# Nanobody substitutions against an LprI N-terminal domain-containing protein

The target is a lysozyme inhibitor LprI N-terminal domain-containing protein from Betaproteobacteria.

Target sequence: MSAEFEYIAVDLDNDQKKLILKLASLWVRDEVTQADLNNNRKKWIRFRKYALSEVAGELAYYLNRSKNAYQSAYLDELIEHLEAYL

Starting nanobody, numbered sequentially along the chain: EVQLVESGGGLVRAGGSLRLSCAASLRSSDLVIVAMGWFRQDPGKEREFVAAINWYRGRTSYPDSVKGRFTISKDNARNAVYLQMNNLKPEDTAVYYCAVNLLDLDSITFNWYWGQGTQVTVSS

Predicted structure:
């Protein structure tokens, strides 16, 4: 398998999938990633490495603008989870 | 919109224990729970923070007044949160409110929503 088509499988629940589709839509346009994110029965979501990195960055944008400690903690924990795969 | 259903309040002697429960019913698939918690209020006073749990990794927070005596836990499958209250004191007497912080994916807003409250009374 060439590096150009390699995917990282990331464990996400359905709420996290919806959040990523809404907040980081530009970075998850890959056909495989989109199909996985929109499949409620799929727990392991395939991302290209660059896309996963950009999703984490987009969530960090929202984290940096958050005025709510609980929102900040949720986003920070999700970002840490995504970054563990990079 | 969300509906919160609290239970488990009541009358207990000082030193006793109670377990509060709260379940959240989300009316839209565009709502995401980011945290749940408990606040309490005496008549004529402002609401006091009691406990919170972050919905993803379950990190908890407590004020010093209840730390070591109260434990918050969650059940993600049931959208439920629980408050175990041990070594209760008369000053713990209050109405206890379940609260949920929700992300609305349509407007990208985060708001707290409150239950109706359940009375906890601790007698000397």
């Amino acid at each position: 398998m060439s590096a150009e088509f390699e995917y990282i499988a990331v464990d996400l629940d359905n709420d996290q999938k919806k959040l990523i589709l809404k907040l980081a839509s530009l970075w998850v346009r890959d056909e495989v990633t989109q199909a996985d994110l929109n499949n409620n029965r799929k727990k392991w979501i395939r991302f290209r490495k660059y896309a996963l990195s950009e999703v984490a960055g987009e969530l960090a944008y929202y984290l940096n603008r958050s005025k709510n400690a609980y929102q900040s903690a949720y986003l920070d924990e999700l970002i840490e989870h995504l970054e563990a795969y990079l | 919109e969300v509906q919160l259903v609290e239970s488990g309040g009541g009358l207990v002697r000082a030193g006793g224990s109670l377990r509060l429960s709260c379940a959240a019913s989300l009316r839209s698939s565009d709502l995401v729970i980011v945290a749940m918690g408990w606040f309490r209020q005496d008549p004529g006073k402002e609401r006091e923070f009691v406990a919170a749990i972050n919905w993803y990794r379950g990190r908890t927070s407590y004020p010093d007044s209840v730390k070591g005596r109260f434990t918050i836990s969650k059940d993600n499958a049931r959208n439920a949160v629980y408050l175990q209250m041990n070594n209760l004191k008369p000053e713990d007497t209050a109405v206890y409110y379940c609260a949920v912080n929700l992300l609305d994916l349509d407007s990208i807003t985060f708001n707290w929503y409150w239950g109706q409250g359940t009375q906890v009374t601790v007698s000397s």

All structures and binding effects described here are predicted by computation, not measured.

## D106N

The substitution D106N, in CDR3, leaves predicted binding essentially unchanged. Aspartate only grazes the target's K22, and asparagine does the same. A negative charge near a lysine might look valuable, but it seems to contribute little at so marginal a contact. The starting design remains the incumbent.

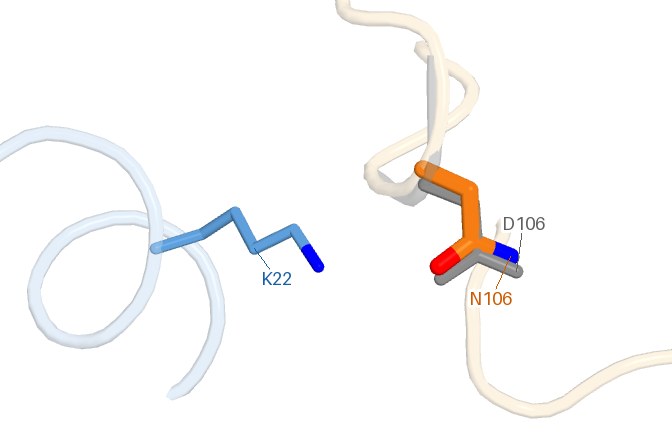
D106N beside target K22, with the old side chain in gray, the new one in orange and the target residue in blue. These views use one predicted model apiece and draw its polar contacts as dashes; the text follows the consensus of the predictions, so the two can differ.

## R57L

With R57L in CDR2, computed binding drops sharply. Arginine lies against the target's E77, hydrogen-bonds to it through the backbone, and forms another hydrogen bond to target H81. The leucine variant cannot be placed reliably on the target. A shorter, uncharged side chain is probably a poor match for this polar, acidic stretch of helix, and the incumbent stands.

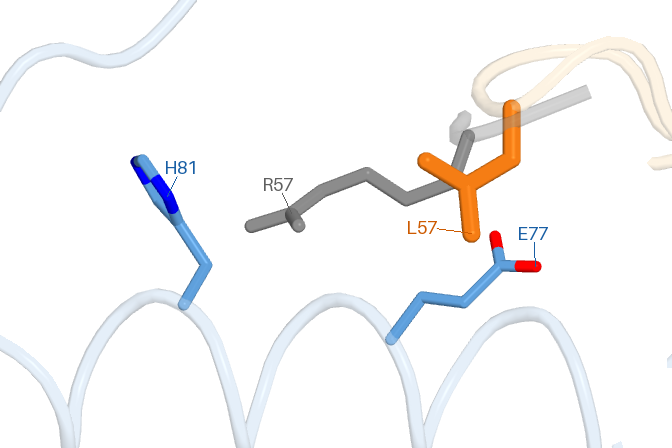
R57L with target E77 and H81.

## L103E

The CDR3 substitution L103E is expected to hurt badly. The original leucine makes a hydrophobic contact with the target's L19, whereas glutamate yields no dependable model of the complex. Pressing a carboxylate against a leucine would strip away its water without supplying a polar partner, a likely reason for the loss. L103 stays.

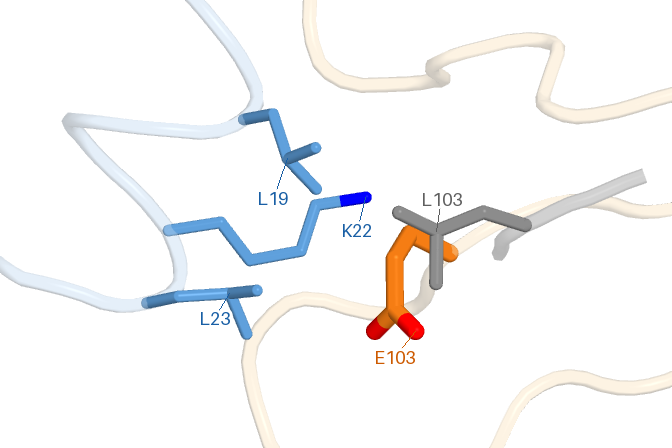
L103E with target L19, K22 and L23.

## F110H

F110H, also in CDR3, is predicted to bind far more weakly. Phenylalanine rests against the target's Q71, while the histidine variant has no well-defined binding position. Histidine keeps an aromatic ring, but a smaller and more polar one, so the site may depend on a broad nonpolar face even though the partner is a glutamine. The variant is set aside.

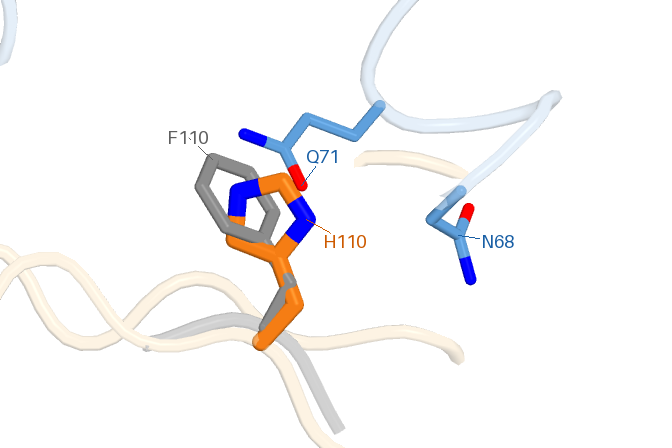
F110H, laid onto the earlier design's pose, with target N68 and Q71.

## N54V

Computed binding goes up with N54V in CDR2. Asparagine only brushes the target's Y70, A73 and E77, whereas valine fits against A73, Y74 and E77. An alanine methyl, a tyrosine ring and the carbon stem of a glutamate offer a largely nonpolar surface, which plausibly suits a compact hydrocarbon better than an amide. This variant becomes the incumbent.

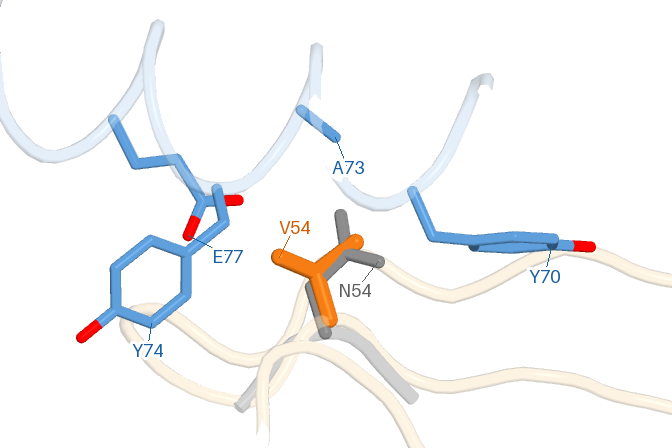
N54V with target Y70, A73, Y74 and E77.

## W55M

At the next CDR2 position, W55M is expected to hurt. In the incumbent, tryptophan leans on the target's Y74, but with methionine the arrangement of the complex becomes uncertain. Methionine is hydrophobic yet flexible, and may be unable to stand in for a rigid, flat ring system. Tryptophan is retained.

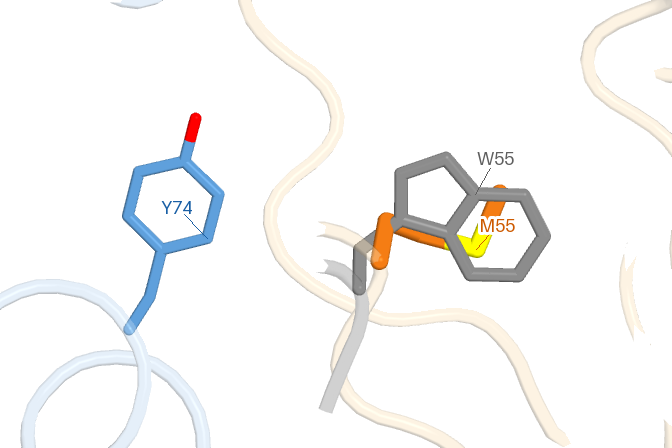
W55M with target Y74.

## W55L

W55L lowers computed binding steeply. Leucine, like methionine, gives no trustworthy model to compare with the contact between tryptophan and target Y74. The pair of results suggests that hydrophobicity alone is insufficient here. The size of tryptophan may matter for the contact or for the shape of CDR2, and the incumbent keeps it.

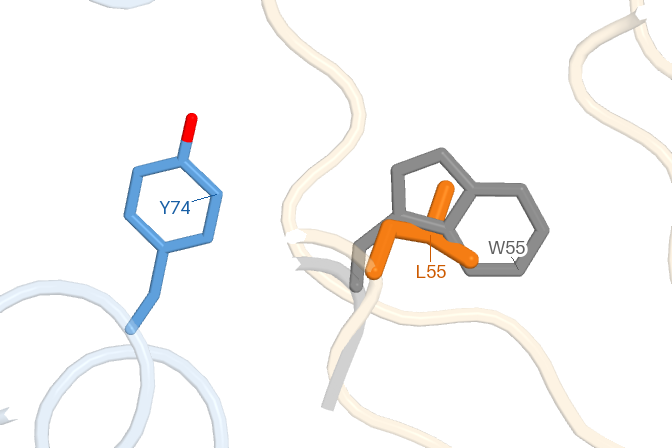
W55L with target Y74.

## N101L

The CDR3 variant N101L is predicted to bind more tightly. Asparagine has only a glancing contact with N68 in a target loop, while leucine settles against Y70 on the adjoining helix. Binder A35, A52 and W112 contact that tyrosine too, so leucine probably extends the nonpolar enclosure around its ring. N101L joins N54V in the incumbent.

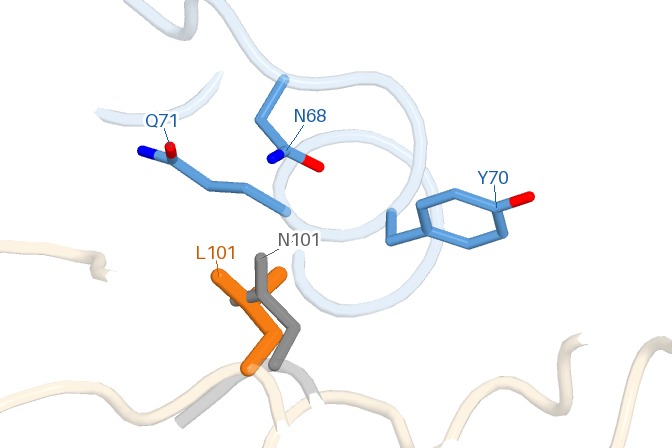
N101L with target N68, Y70 and Q71.

## V32I

In CDR1, V32I is expected to help. Valine contacts the target's D15, and isoleucine preserves that contact while also reaching target L19. The added carbon seems to close a small gap to a hydrophobic neighbor without giving up the branched shape of valine. The substitution is carried forward.

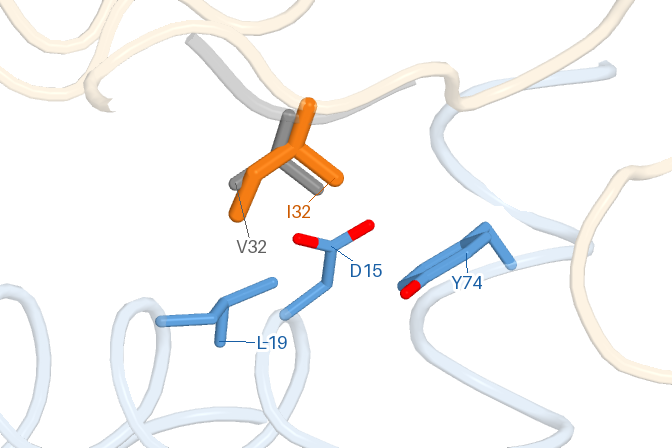
V32I with target D15, L19 and Y74.

## R57T

Computed binding falls heavily with R57T. In the incumbent, this CDR2 arginine has a salt bridge to target E80 as well as its contacts with E77 and H81. With threonine, no credible bound arrangement emerges. A hydroxyl offers polarity but neither the reach nor the charge of arginine, which may explain why it fares poorly, as leucine does. The incumbent is unchanged.

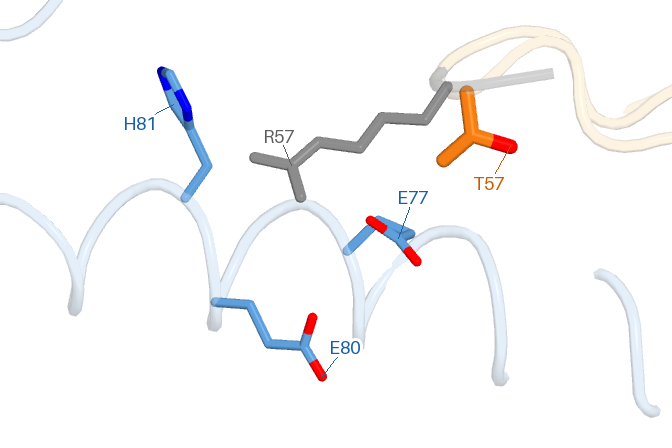
R57T with target E77, E80 and H81.

## R57K

R57K is predicted to bind more tightly. Lysine keeps the contact and backbone hydrogen bond with target E77 and the hydrogen bond to H81, and now also lies against H81 itself. The salt bridge to target E80 disappears, so that pairing seems dispensable. A slimmer chain that is still long and positive may simply fit better along the helix. K57 enters the incumbent.

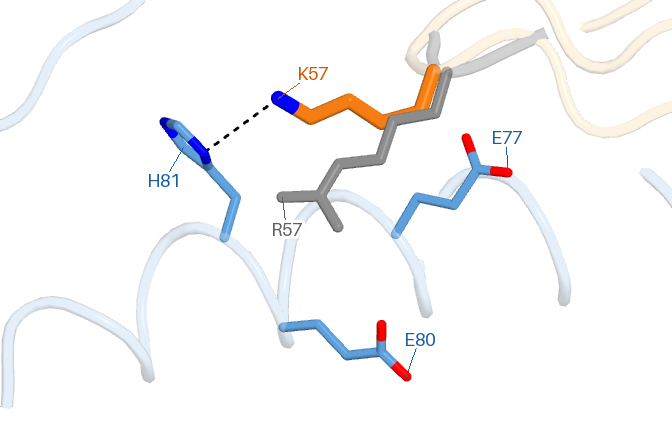
R57K with target E77, E80 and H81.

## K57Y

Replacing the new lysine through K57Y is expected to hurt severely. Tyrosine still contacts target E77 but loses the backbone hydrogen bond to it, along with the interactions with H81. The neighboring binder residue Y56 also loses its contacts with target E77 and L78, suggesting that the bulky ring unsettles the loop. Taken together, the variants at 57 point to a need for a long, flexible, positive side chain, and lysine stays.

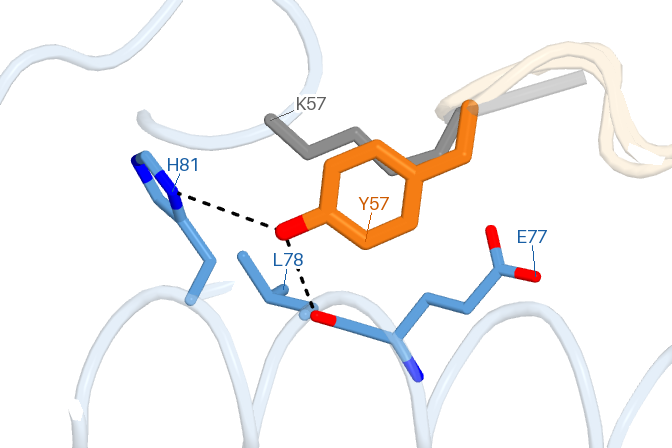
K57Y with target E77, L78 and H81.

## R59I

R59I, further along CDR2, sends computed binding far down. The incumbent's arginine forms salt bridges with the target's D76 and E77. Isoleucine still sits against E77 but cannot pair with either carboxylate. Nonpolar contact appears to be a poor exchange for charge complementarity at this acidic patch, so the variant is dropped.

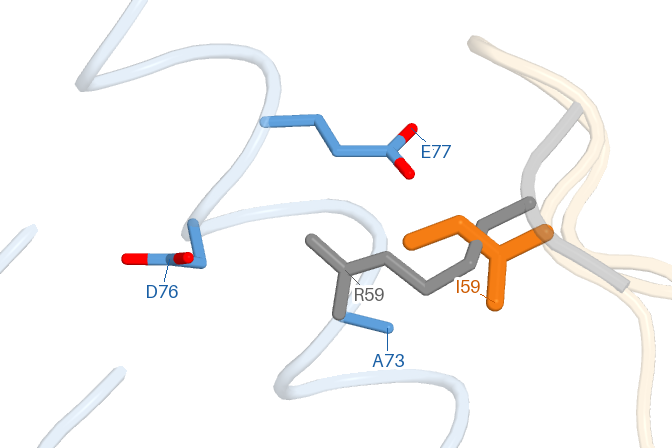
R59I with target A73, D76 and E77.

## W112I

The CDR3 variant W112I is predicted to bind much more weakly. Tryptophan lies against the target's Y70, whereas isoleucine makes no lasting contact with the target. Binder F49 comes into contact with Y70 in this variant, without making up the loss. The smaller side chain presumably lacks the reach and aromatic surface needed here, and W112 is kept.

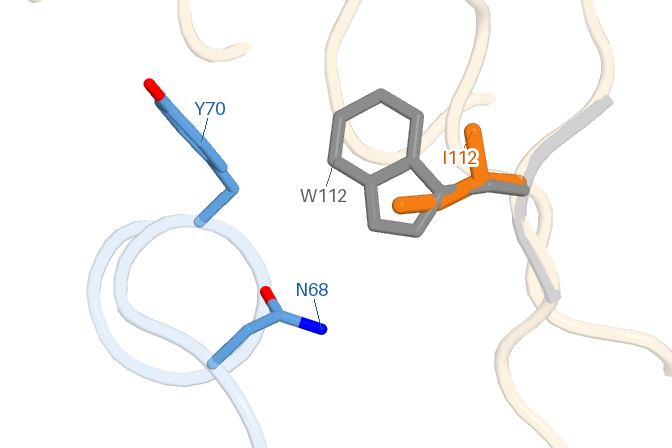
W112I with target N68 and Y70.

## R59Y

A large fall in computed binding follows R59Y. The salt bridges to target D76 and E77 vanish, and tyrosine merely skims E77. Nearby, binder K57 loses both its hydrogen bond and its close contact with target H81. As with isoleucine, the missing positive charge is the likeliest cause, and its effect may spread along CDR2. The incumbent retains arginine.

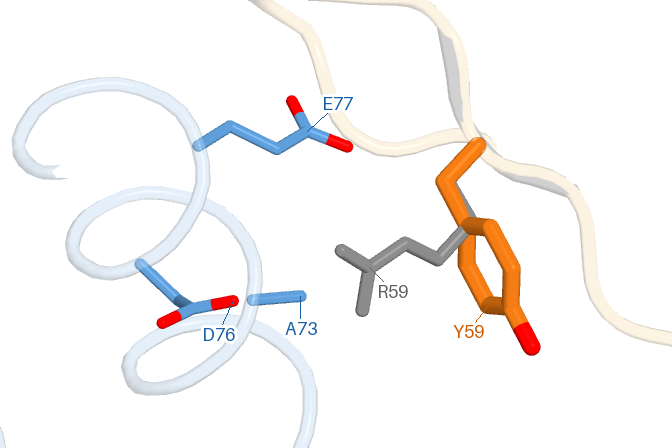
R59Y with target A73, D76 and E77.

## L101Q

With L101Q in CDR3, computed binding goes down. Leucine's firm contact with target Y70 gives way to faint contacts with N68, Y70 and Q71. Binder V34 gains a contact with Y70, but this does not compensate. Both asparagine and glutamine fare worse than leucine here, which supports a preference for a nonpolar side chain beside the ring. Leucine stays.

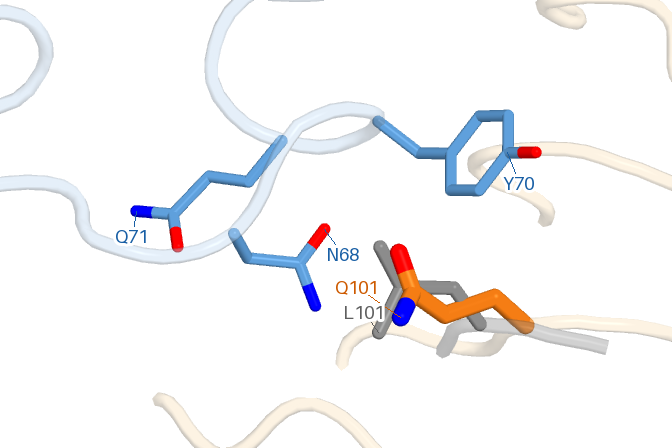
L101Q with target N68, Y70 and Q71.

## What the target wants from a binder

The best design overall carries V32I, N54V, R57K and N101L. It is predicted to bind much more tightly than the starting nanobody, and its interface is modelled with confidence.

Final sequence: EVQLVESGGGLVRAGGSLRLSCAASLRSSDLIIVAMGWFRQDPGKEREFVAAIVWYKGRTSYPDSVKGRFTISKDNARNAVYLQMNNLKPEDTAVYYCAVLLLDLDSITFNWYWGQGTQVTVSS

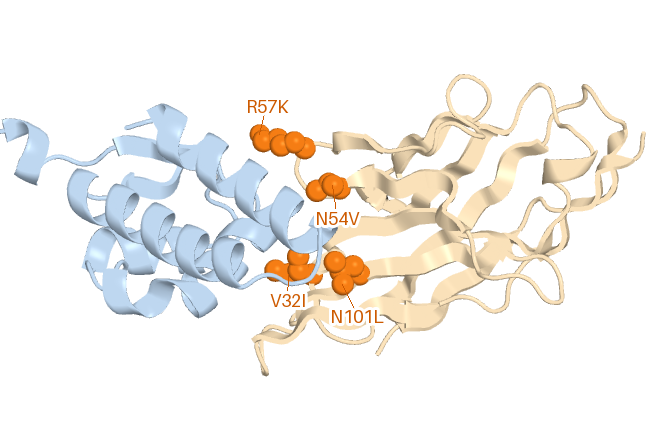
The final complex, with the target in pale blue, the binder in pale orange and the side chains that differ from the start as orange spheres.

The predictions favor nonpolar coverage of the target's helical surface. Target Y70 is surrounded by binder A35, A52, L101 and W112, with leucine preferred to amides at 101 and the large aromatic preferred at 112. Target A73 and Y74 suit a compact valine at binder position 54, and target Q71 suits phenylalanine at 110. Tryptophan is favored at 55, although it is not among the final model's main contacts. Target L19 is best served by the hydrophobic I32 and L103 of the binder.

At the acidic patch, the predictions favor long, positive side chains: lysine at binder position 57 against target E77 and H81, and arginine at 59 against D76 and E77. Between these and the nonpolar region, binder Y56 spans target Q16, Y74, E77, L78 and H81. Binder V34 meets target Y74, S29 hydrogen-bonds through the backbone to K18, and L105 lies against K18 and K22, but the preferences of these positions and of 56 remain untested.

The changes to avoid, by these predictions, are neutral residues at binder positions 57 and 59, smaller replacements for the aromatics at 55, 110 and 112, and polar or charged groups at 101 and 103. The computed gains come from filling out loose contacts with modest hydrophobic side chains and from refining the fit at 57 while keeping its charge.